The target is an ArsR family transcriptional regulator from Thermococcus peptonophilus.

Target sequence: MCNERQCKPPENAPPKWLRLRNFVRALRFQTRWLIIECIGEDSRSTNEIYDCLTKKGEQLTKSGLYYHLSELKNAGIIEVAGYIEDGAGAPEKLWKLKTKKIVINLVGEE
Starting binder, the first parent sequence: GPVRYEPASLVDEARGTLVVWLELRPDEPDPYDVDAEGAVALTFAADDPEAIRLTRELERIARANIARR

Structure prediction before any mutation:
């Protein structure tokens, strides 16, 4: 139900309702669509995604990229596929697409 | 009968695409089989105003971002 104040889901909305809302929230930034494109059908490290975005003309920091990746992960669009060991410190994450298609069915009554 | 939006596509030539569909069905729900190709299917009542609003917003977002490629 849409209230006068705003069109929000009820407090106890089913998980699918929250998933739809989270997809909308996650995908409203152009940078996140470019990240999805940079990952494609493969696994990509954070550094590979960063380099891809730079080649596409994006100007963002590594911490900015991490934030976008975190938001896409929380929405279920990407997932950690593994880690690359590196002598420089903490292992670097490998990212892959988890959700490639979103289908919304609106079903009527007879 | 069913109402079908044009698909919003995230398939780039290199890798993959999020496709956004809207289908209205006059009979019982038949949720898409999720994950044959990384698909998530969500089914809502056609008269749910917030589901309609969010679905249309998602479609608008997808069209804007795909068209800018």
């Amino acid at each position: 139900m849409c209230n006068e104040r705003q069109c929000k889901p009820p407090e106890n909305a089913p998980p699918k309702w929250l998933r739809l809302r989270n997809f909308v929230r996650a995908l409203r930034f152009q940078t996140r669509w470019l990240i999805i494109e940079c990952i494609g059908e493969d696994s990509r490290s954070t550094n590979e995604i960063y380099d891809c975005l730079t080649k596409k003309g994006e100007q963002l920091t590594k911490s900015g990229l991490y934030y976008h990746l975190s938001e896409l992960k929380n929405a279920g669009i990407i997932e950690v596929a593994g880690y690359i060991e590196d002598g420089a410190g903490a292992p670097e994450k490998l990212w892959k697409l988890k959700t490639k298609k979103i289908v919304i069915n609106l079903v009527g009554e007879e | 009968g069913p109402v079908r939006y044009e698909p919003a596509s995230l398939v780039d030539e290199a890798r993959g695409t999020l496709v956004v569909w809207l289908e209205l069905r006059p009979d019982e729900p038949d949720p898409y089989d999720v994950d044959a190709e990384g698909a998530v299917a969500l089914t809502f009542a056609a008269d749910d105003p917030e589901a309609i609003r969010l679905t249309r917003e998602l479609e608008r977002i997808a069209r804007a971002n795909i068209a800018r490629r």

Every structure and every verdict on binding below is computed; nobody has measured how tightly any of these designs binds.

The first step swaps alanine 45 to proline, in the binder's third strand. Predicted affinity holds level, so the parent sequence stays as it is. Alanine only grazes the target's Leu106 and Val107, and proline does the same. With so little contact at stake, the small change in side chain probably matters little.

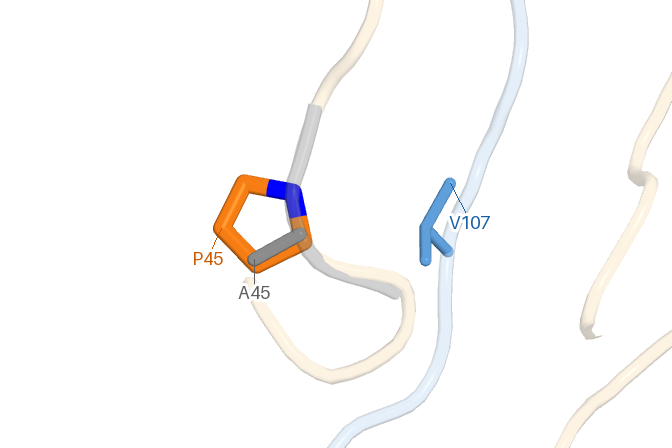
Alanine 45 to proline beside the target's Val107, with the old side chain in gray, the new one in orange and the target in blue. The close-ups each come from a single predicted structure, whose polar contacts are dashed; the text follows the consensus of the predictions, so the two can differ.

Next comes glutamate 28 to methionine, in a binder loop. The prediction barely moves, and the swap is not kept. Glutamate has no steady partner on the target here; methionine gains only a light touch on the target's Asn105, probably too little to count.

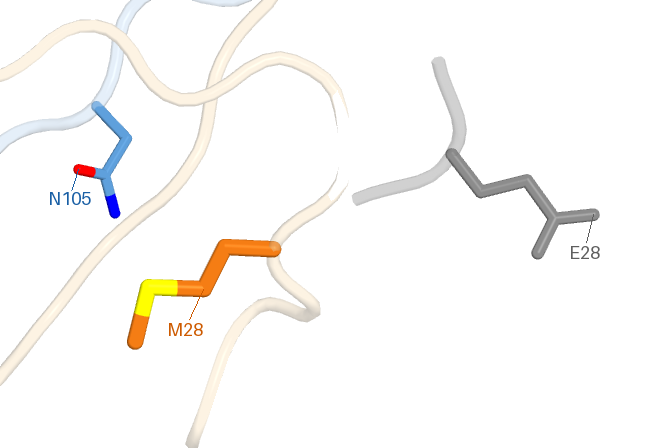
Glutamate 28 to methionine near the target's Asn105, with the old binder laid onto the new pose.

Three swaps now arrive together: arginine 25 to glutamate in a loop, and alanine 39 to valine and threonine 43 to proline in the third strand. The trio comes out behind in the prediction, and the parent sequence stands. Thr43 had a hydrogen bond to the target's Asn105 and packed against Asn105 and Val107; proline keeps only the backbone hydrogen bond to Lys16. Residue 25 loses its light contacts, while valine 39 still packs on Lys101. Losing threonine's polar group may contribute, but the swaps aren't separated.

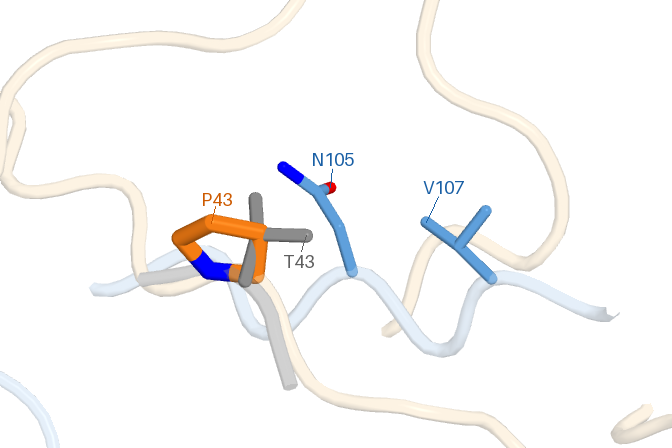
Threonine 43 to proline, shown with the target's Asn105 and Val107.

The following step combines alanine 46 to lysine, at the end of the third strand, with glutamate 50 to lysine and isoleucine 61 to leucine in the helix. The modelled interface neither improves nor deteriorates noticeably, so none of the three is carried forward. Lys46 keeps its backbone pairing with the target's Val107 and reaches Gly108 as well. Lys50 still packs on Trp17, but Leu61 keeps only Arg28, giving up Leu27 and Trp33. Gains and losses may roughly cancel.

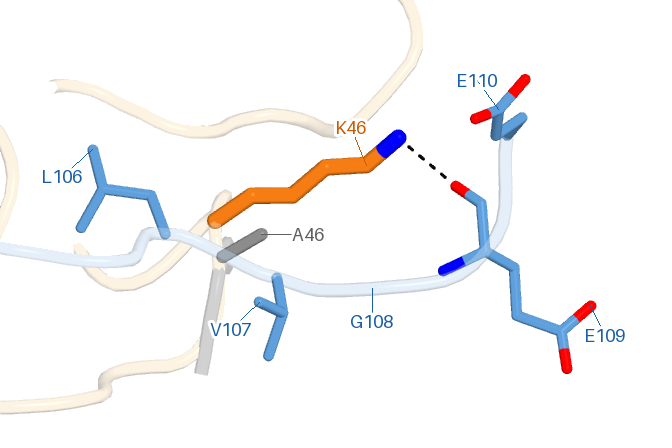
Alanine 46 to lysine, with the target's Leu106, Val107, Gly108, Glu109 and Glu110.

Another trio follows: aspartate 27 to glutamate in a loop, isoleucine 61 to proline in the helix, and arginine 68 to methionine near the chain's end. Predicted affinity decreases sharply, and the parent sequence is retained. The model no longer places the binder reliably, so new contacts can't be read. In the parent, Ile61 packs on the target's Leu27, Arg28 and Trp33, while residues 27 and 68 make only slight contact. Proline tends to disrupt helices, which makes it a plausible culprit, though not an isolated one.

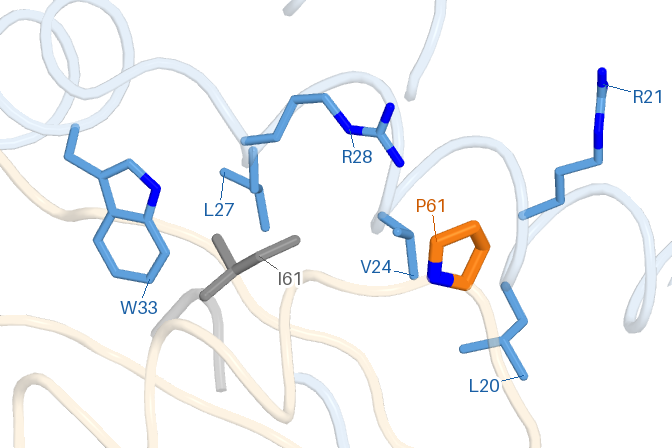
Isoleucine 61 to proline, the variant laid onto the earlier pose, with the target's Leu20, Arg21, Val24, Leu27, Arg28 and Trp33.

The next step joins threonine 43 to glutamate in the third strand with glutamate 57 to valine and isoleucine 61 to tryptophan in the helix. Together they come out behind in the prediction and are dropped. Trp61 keeps isoleucine's partners and adds the target's Val24. Against that, Val57 loses a salt bridge with Arg28, Glu43 loses its hydrogen bonds to Lys16 and Asn105, and the binder shifts. The lost polar and charged contacts may outweigh the larger aromatic surface.

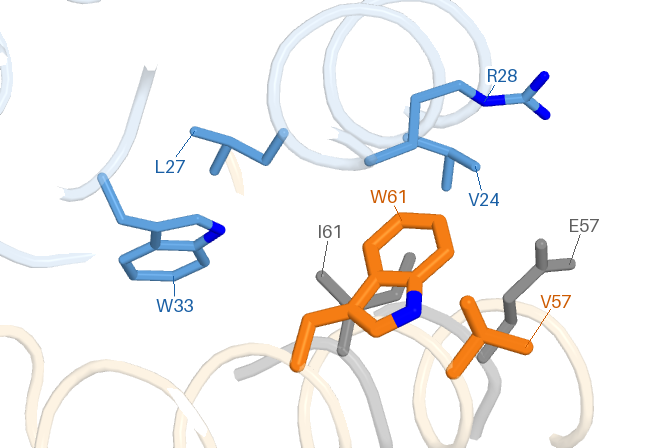
Isoleucine 61 to tryptophan and glutamate 57 to valine, facing the target's Val24, Leu27, Arg28 and Trp33.

Now valine 19 becomes threonine in the second strand, tyrosine 32 becomes phenylalanine in a loop, and leucine 58 becomes phenylalanine in the helix. The modelled interface deteriorates, and the parent sequence remains. Phe58 touches more of the target, adding Leu27, Ile102 and Ile104 to Val24. But the binder shifts, and residue 19 trades its backbone pairing with Lys100 and Ile102 for a hydrogen bond to Asn105. Residue 32 has no steady contact either way. The lost strand pairing may be what costs most.

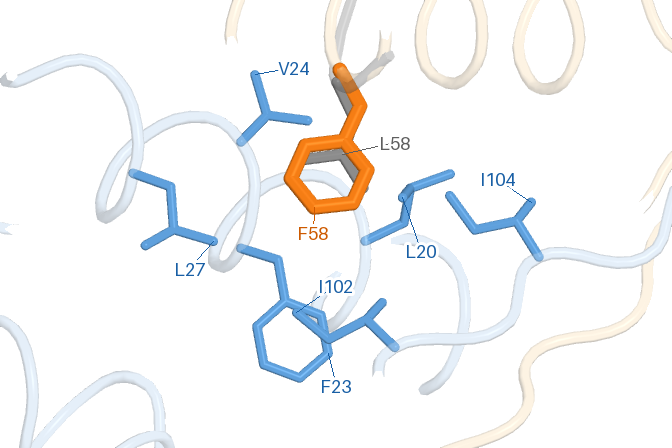
Leucine 58 to phenylalanine among the target's Leu20, Phe23, Val24, Leu27, Ile102 and Ile104.

Leucine 42 to threonine, in the third strand, is tested alone. It comes out behind in the prediction and is not adopted. Both residues pair through their backbones with the target's Val103 and Asn105. What vanishes is leucine's packing against Lys16, Arg19, Leu20, Phe23 and Ile104. Threonine is smaller and more polar, which likely suits this largely greasy site less well.

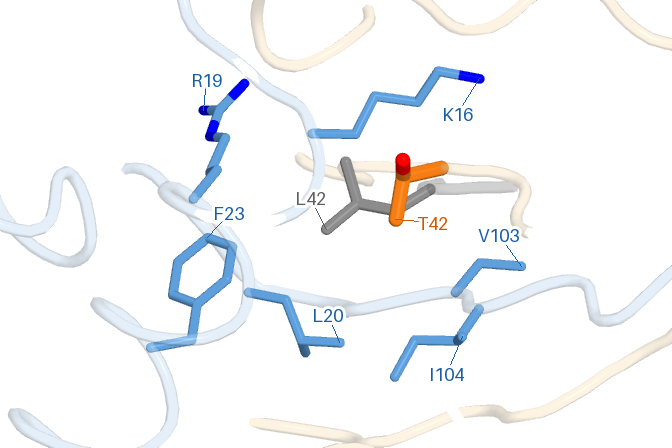
Leucine 42 to threonine, with the target's Lys16, Arg19, Leu20, Phe23, Val103 and Ile104.

The same position returns in a group: alanine 41 to methionine and leucine 42 to asparagine in the third strand, with threonine 55 to tryptophan in the helix. Predicted affinity falls a long way, so the parent sequence survives. No dependable pose emerges. Asparagine's polar side chain would be a poor match for leucine's surroundings, but two bulkier residues arrive with it, and the blame can't be divided.

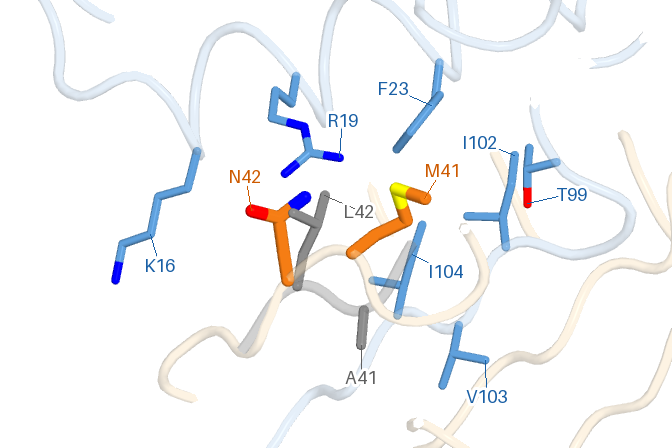
Leucine 42 to asparagine and alanine 41 to methionine, with the target's Lys16, Arg19, Phe23, Thr99, Ile102, Val103 and Ile104.

Glycine 16 to lysine is a single swap in the second strand. It comes out far ahead in the prediction and becomes part of the new parent sequence. Glycine merely brushed the target's Gly40, Glu41 and Leu97. In the shifted pose, Lys16 pairs through its backbone with Leu106 and packs on it. Nearby, Thr17 hydrogen-bonds to Asn105, Leu18 pairs with Ile104, and Val19 packs on Val103, while older contacts to Leu27 and Lys100 are lost. The rearranged strand pairing probably matters more than lysine's charge.

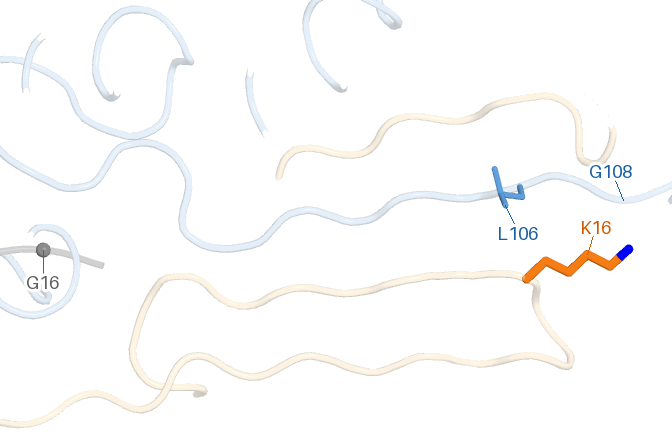
Glycine 16 to lysine near the target's Leu106 and Gly108, with the old binder laid onto the new pose.

Against this new parent, leucine 42 is swapped to tryptophan. The modelled interface deteriorates badly, and leucine stays. Tryptophan keeps the backbone pairing and still packs on the target's Arg19, Leu20 and Phe23, gaining Ile102 but losing Lys16 and Ile104. Elsewhere, Leu22 loses Leu27 and Ile77. Tryptophan is probably too large for the space leucine fills.

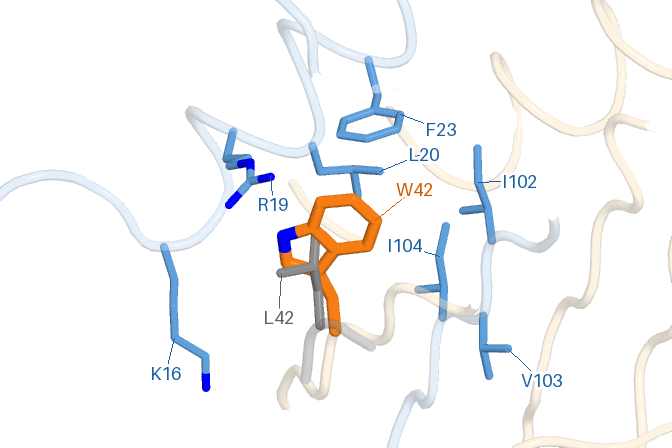
Leucine 42 to tryptophan, with the target's Lys16, Arg19, Leu20, Phe23, Ile102, Val103 and Ile104.

Three helix swaps come next: leucine 54 to glycine, glutamate 57 to arginine and isoleucine 61 to valine. The prediction stays about level, and none is carried forward. Gly54 scarcely touches the target's Leu20 and Val24, Arg57 gives up the salt bridge with Arg28, and Val61 drops Val24 and Trp33. Those losses would suggest a weaker interface; the contacts don't explain why the prediction holds.

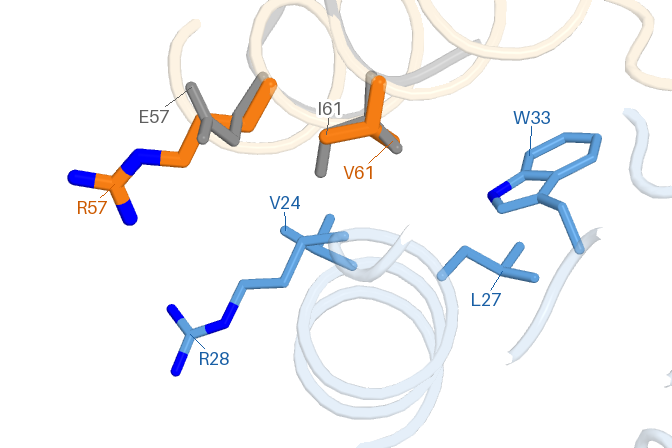
Isoleucine 61 to valine and glutamate 57 to arginine, near the target's Val24, Leu27, Arg28 and Trp33.

Leucine 42 to arginine and phenylalanine 44 to tyrosine, both in the third strand, are joined by arginine 69 to leucine at the chain's end. This set comes out far behind in the prediction, and the parent sequence is unchanged. The binder's placement becomes unreliable. Leu42 and Phe44 both pack on the target's Lys16, Leu20 and Ile104, so a positive charge at 42 is a likely problem, though the swaps are not tested apart.

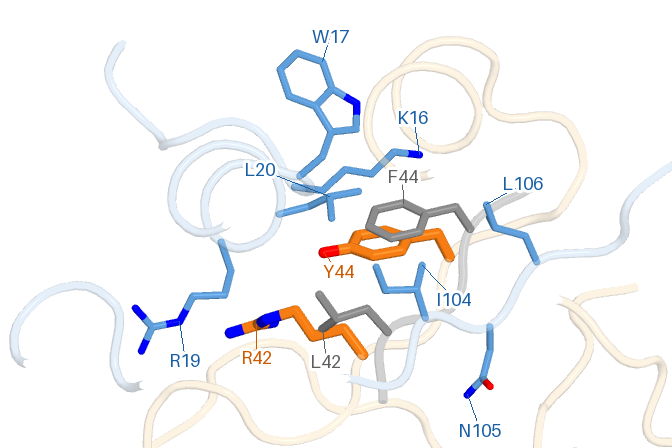
Phenylalanine 44 to tyrosine and leucine 42 to arginine, with the target's Lys16, Trp17, Arg19, Leu20, Ile104, Asn105 and Leu106.

Arginine 68 to histidine sits in the loose tail after the helix. Predicted affinity hardly changes, and arginine is kept. Arginine packs on the target's Gln30; histidine, which is shorter, makes no steady contact. That lone contact probably contributes little.

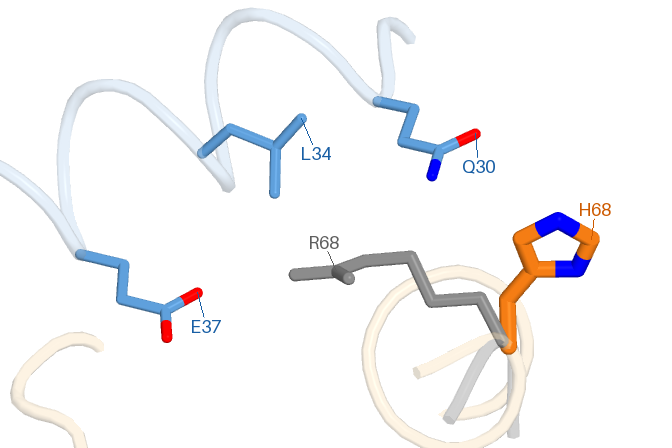
Arginine 68 to histidine, with the target's Gln30, Leu34 and Glu37.

The next set is serine 9 to methionine in the first strand, lysine 16 to glycine in the second, and leucine 24 to alanine in a loop. Predicted affinity increases, and all three enter the parent sequence. Gly16 retains the backbone pairing with the target's Leu106 but not lysine's packing. Met9 has no steady contact, and Ala24 gives up only a light touch on Glu41. The contacts leave the gain largely unexplained, and no single swap can claim it.

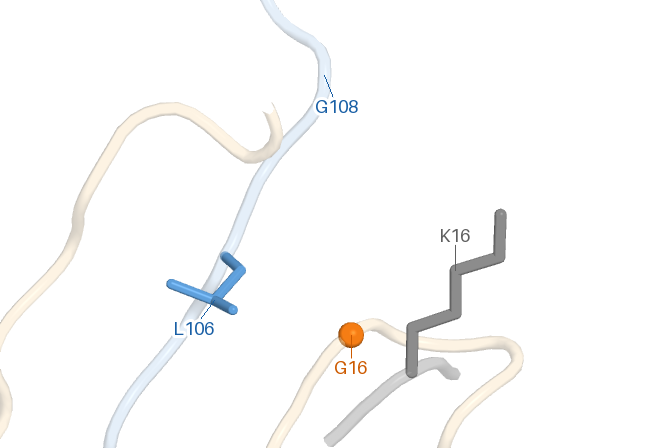
Lysine 16 to glycine, near the target's Leu106 and Gly108.

Arginine 4 to lysine, in the loop near the start of the chain, leaves the prediction essentially where it was, so the parent keeps arginine. Neither residue has a steady contact with the target, and the positive charge is preserved, so a flat result is unsurprising.

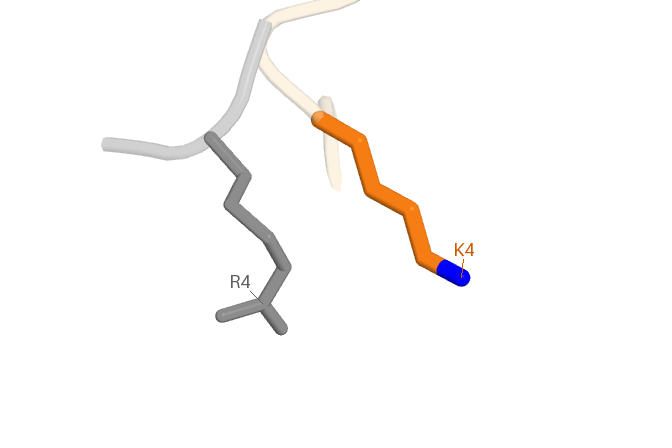
Arginine 4 to lysine, with the old binder laid onto the new pose and no target residue close enough to draw.

Leucine 58 to lysine, in the helix, comes out far behind in the prediction and is rejected. Leucine lies lightly against the target's Leu20, Val24, Leu27, Ile102 and Ile104; with lysine, the model finds no trustworthy placement. A charged side chain is probably unwelcome among so many greasy ones.

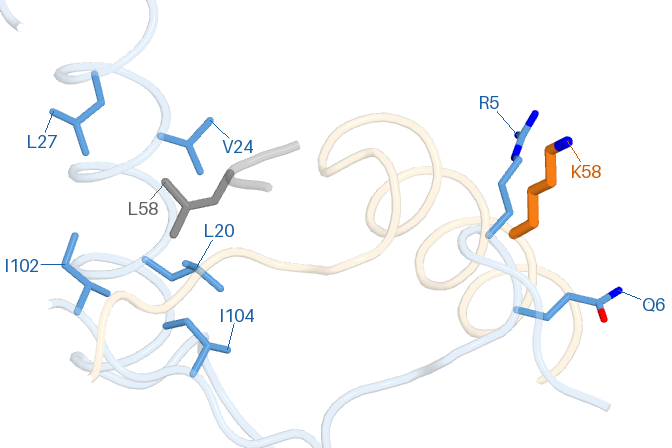
Leucine 58 to lysine, the variant laid onto the earlier pose, with the target's Arg5, Gln6, Leu20, Val24, Leu27, Ile102 and Ile104.

The best design overall is therefore the parent left by the step that introduced Met9, Gly16 and Ala24.

Best design: GPVRYEPAMLVDEARGTLVVWLEARPDEPDPYDVDAEGAVALTFAADDPEAIRLTRELERIARANIARR

It differs from the starting binder only at residues 9 and 24, yet is predicted to bind far better. Lysine 16 helped along the way but is absent here, while the modelled backbone pairing that appeared with it remains.

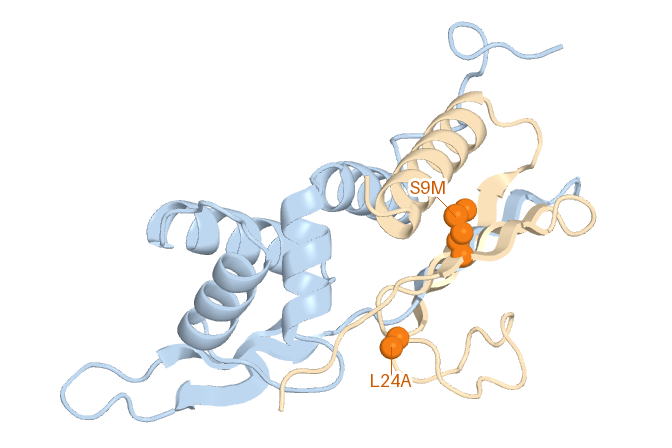
The whole complex, with the target in pale blue, the binder in pale orange, and the side chains that differ from the start as orange spheres.

What does this target want from a binder? The predictions favor two binder strands paired through their backbones with the target's strand from Lys100 to Val107: residues 16 to 22 on one side of the design's interface, and 38 to 46 on the other. Leucine 42 is the clearest requirement. Threonine and tryptophan each weaken the prediction on their own, and asparagine and arginine appear only in sets that fail, so a medium-sized greasy side chain looks best. Phe44 makes similar contacts, but was changed only alongside others.

On the helix, position 58 favors a greasy residue and should not carry lysine; phenylalanine there remains unresolved. Position 61 packs near the target's Leu27, Arg28 and Trp33. Leucine and valine appear there in sets that hold level, whereas proline is best avoided, with the caution that it was never tested alone. Acidic residues at 23, 28 and 37 suit the target's Lys100 and Lys101 in the final model, though swaps affecting 28 and 37 left earlier predictions level. Positions 4, 45 and 68 look tolerant of the single swaps tried, so they offer freedom more than affinity.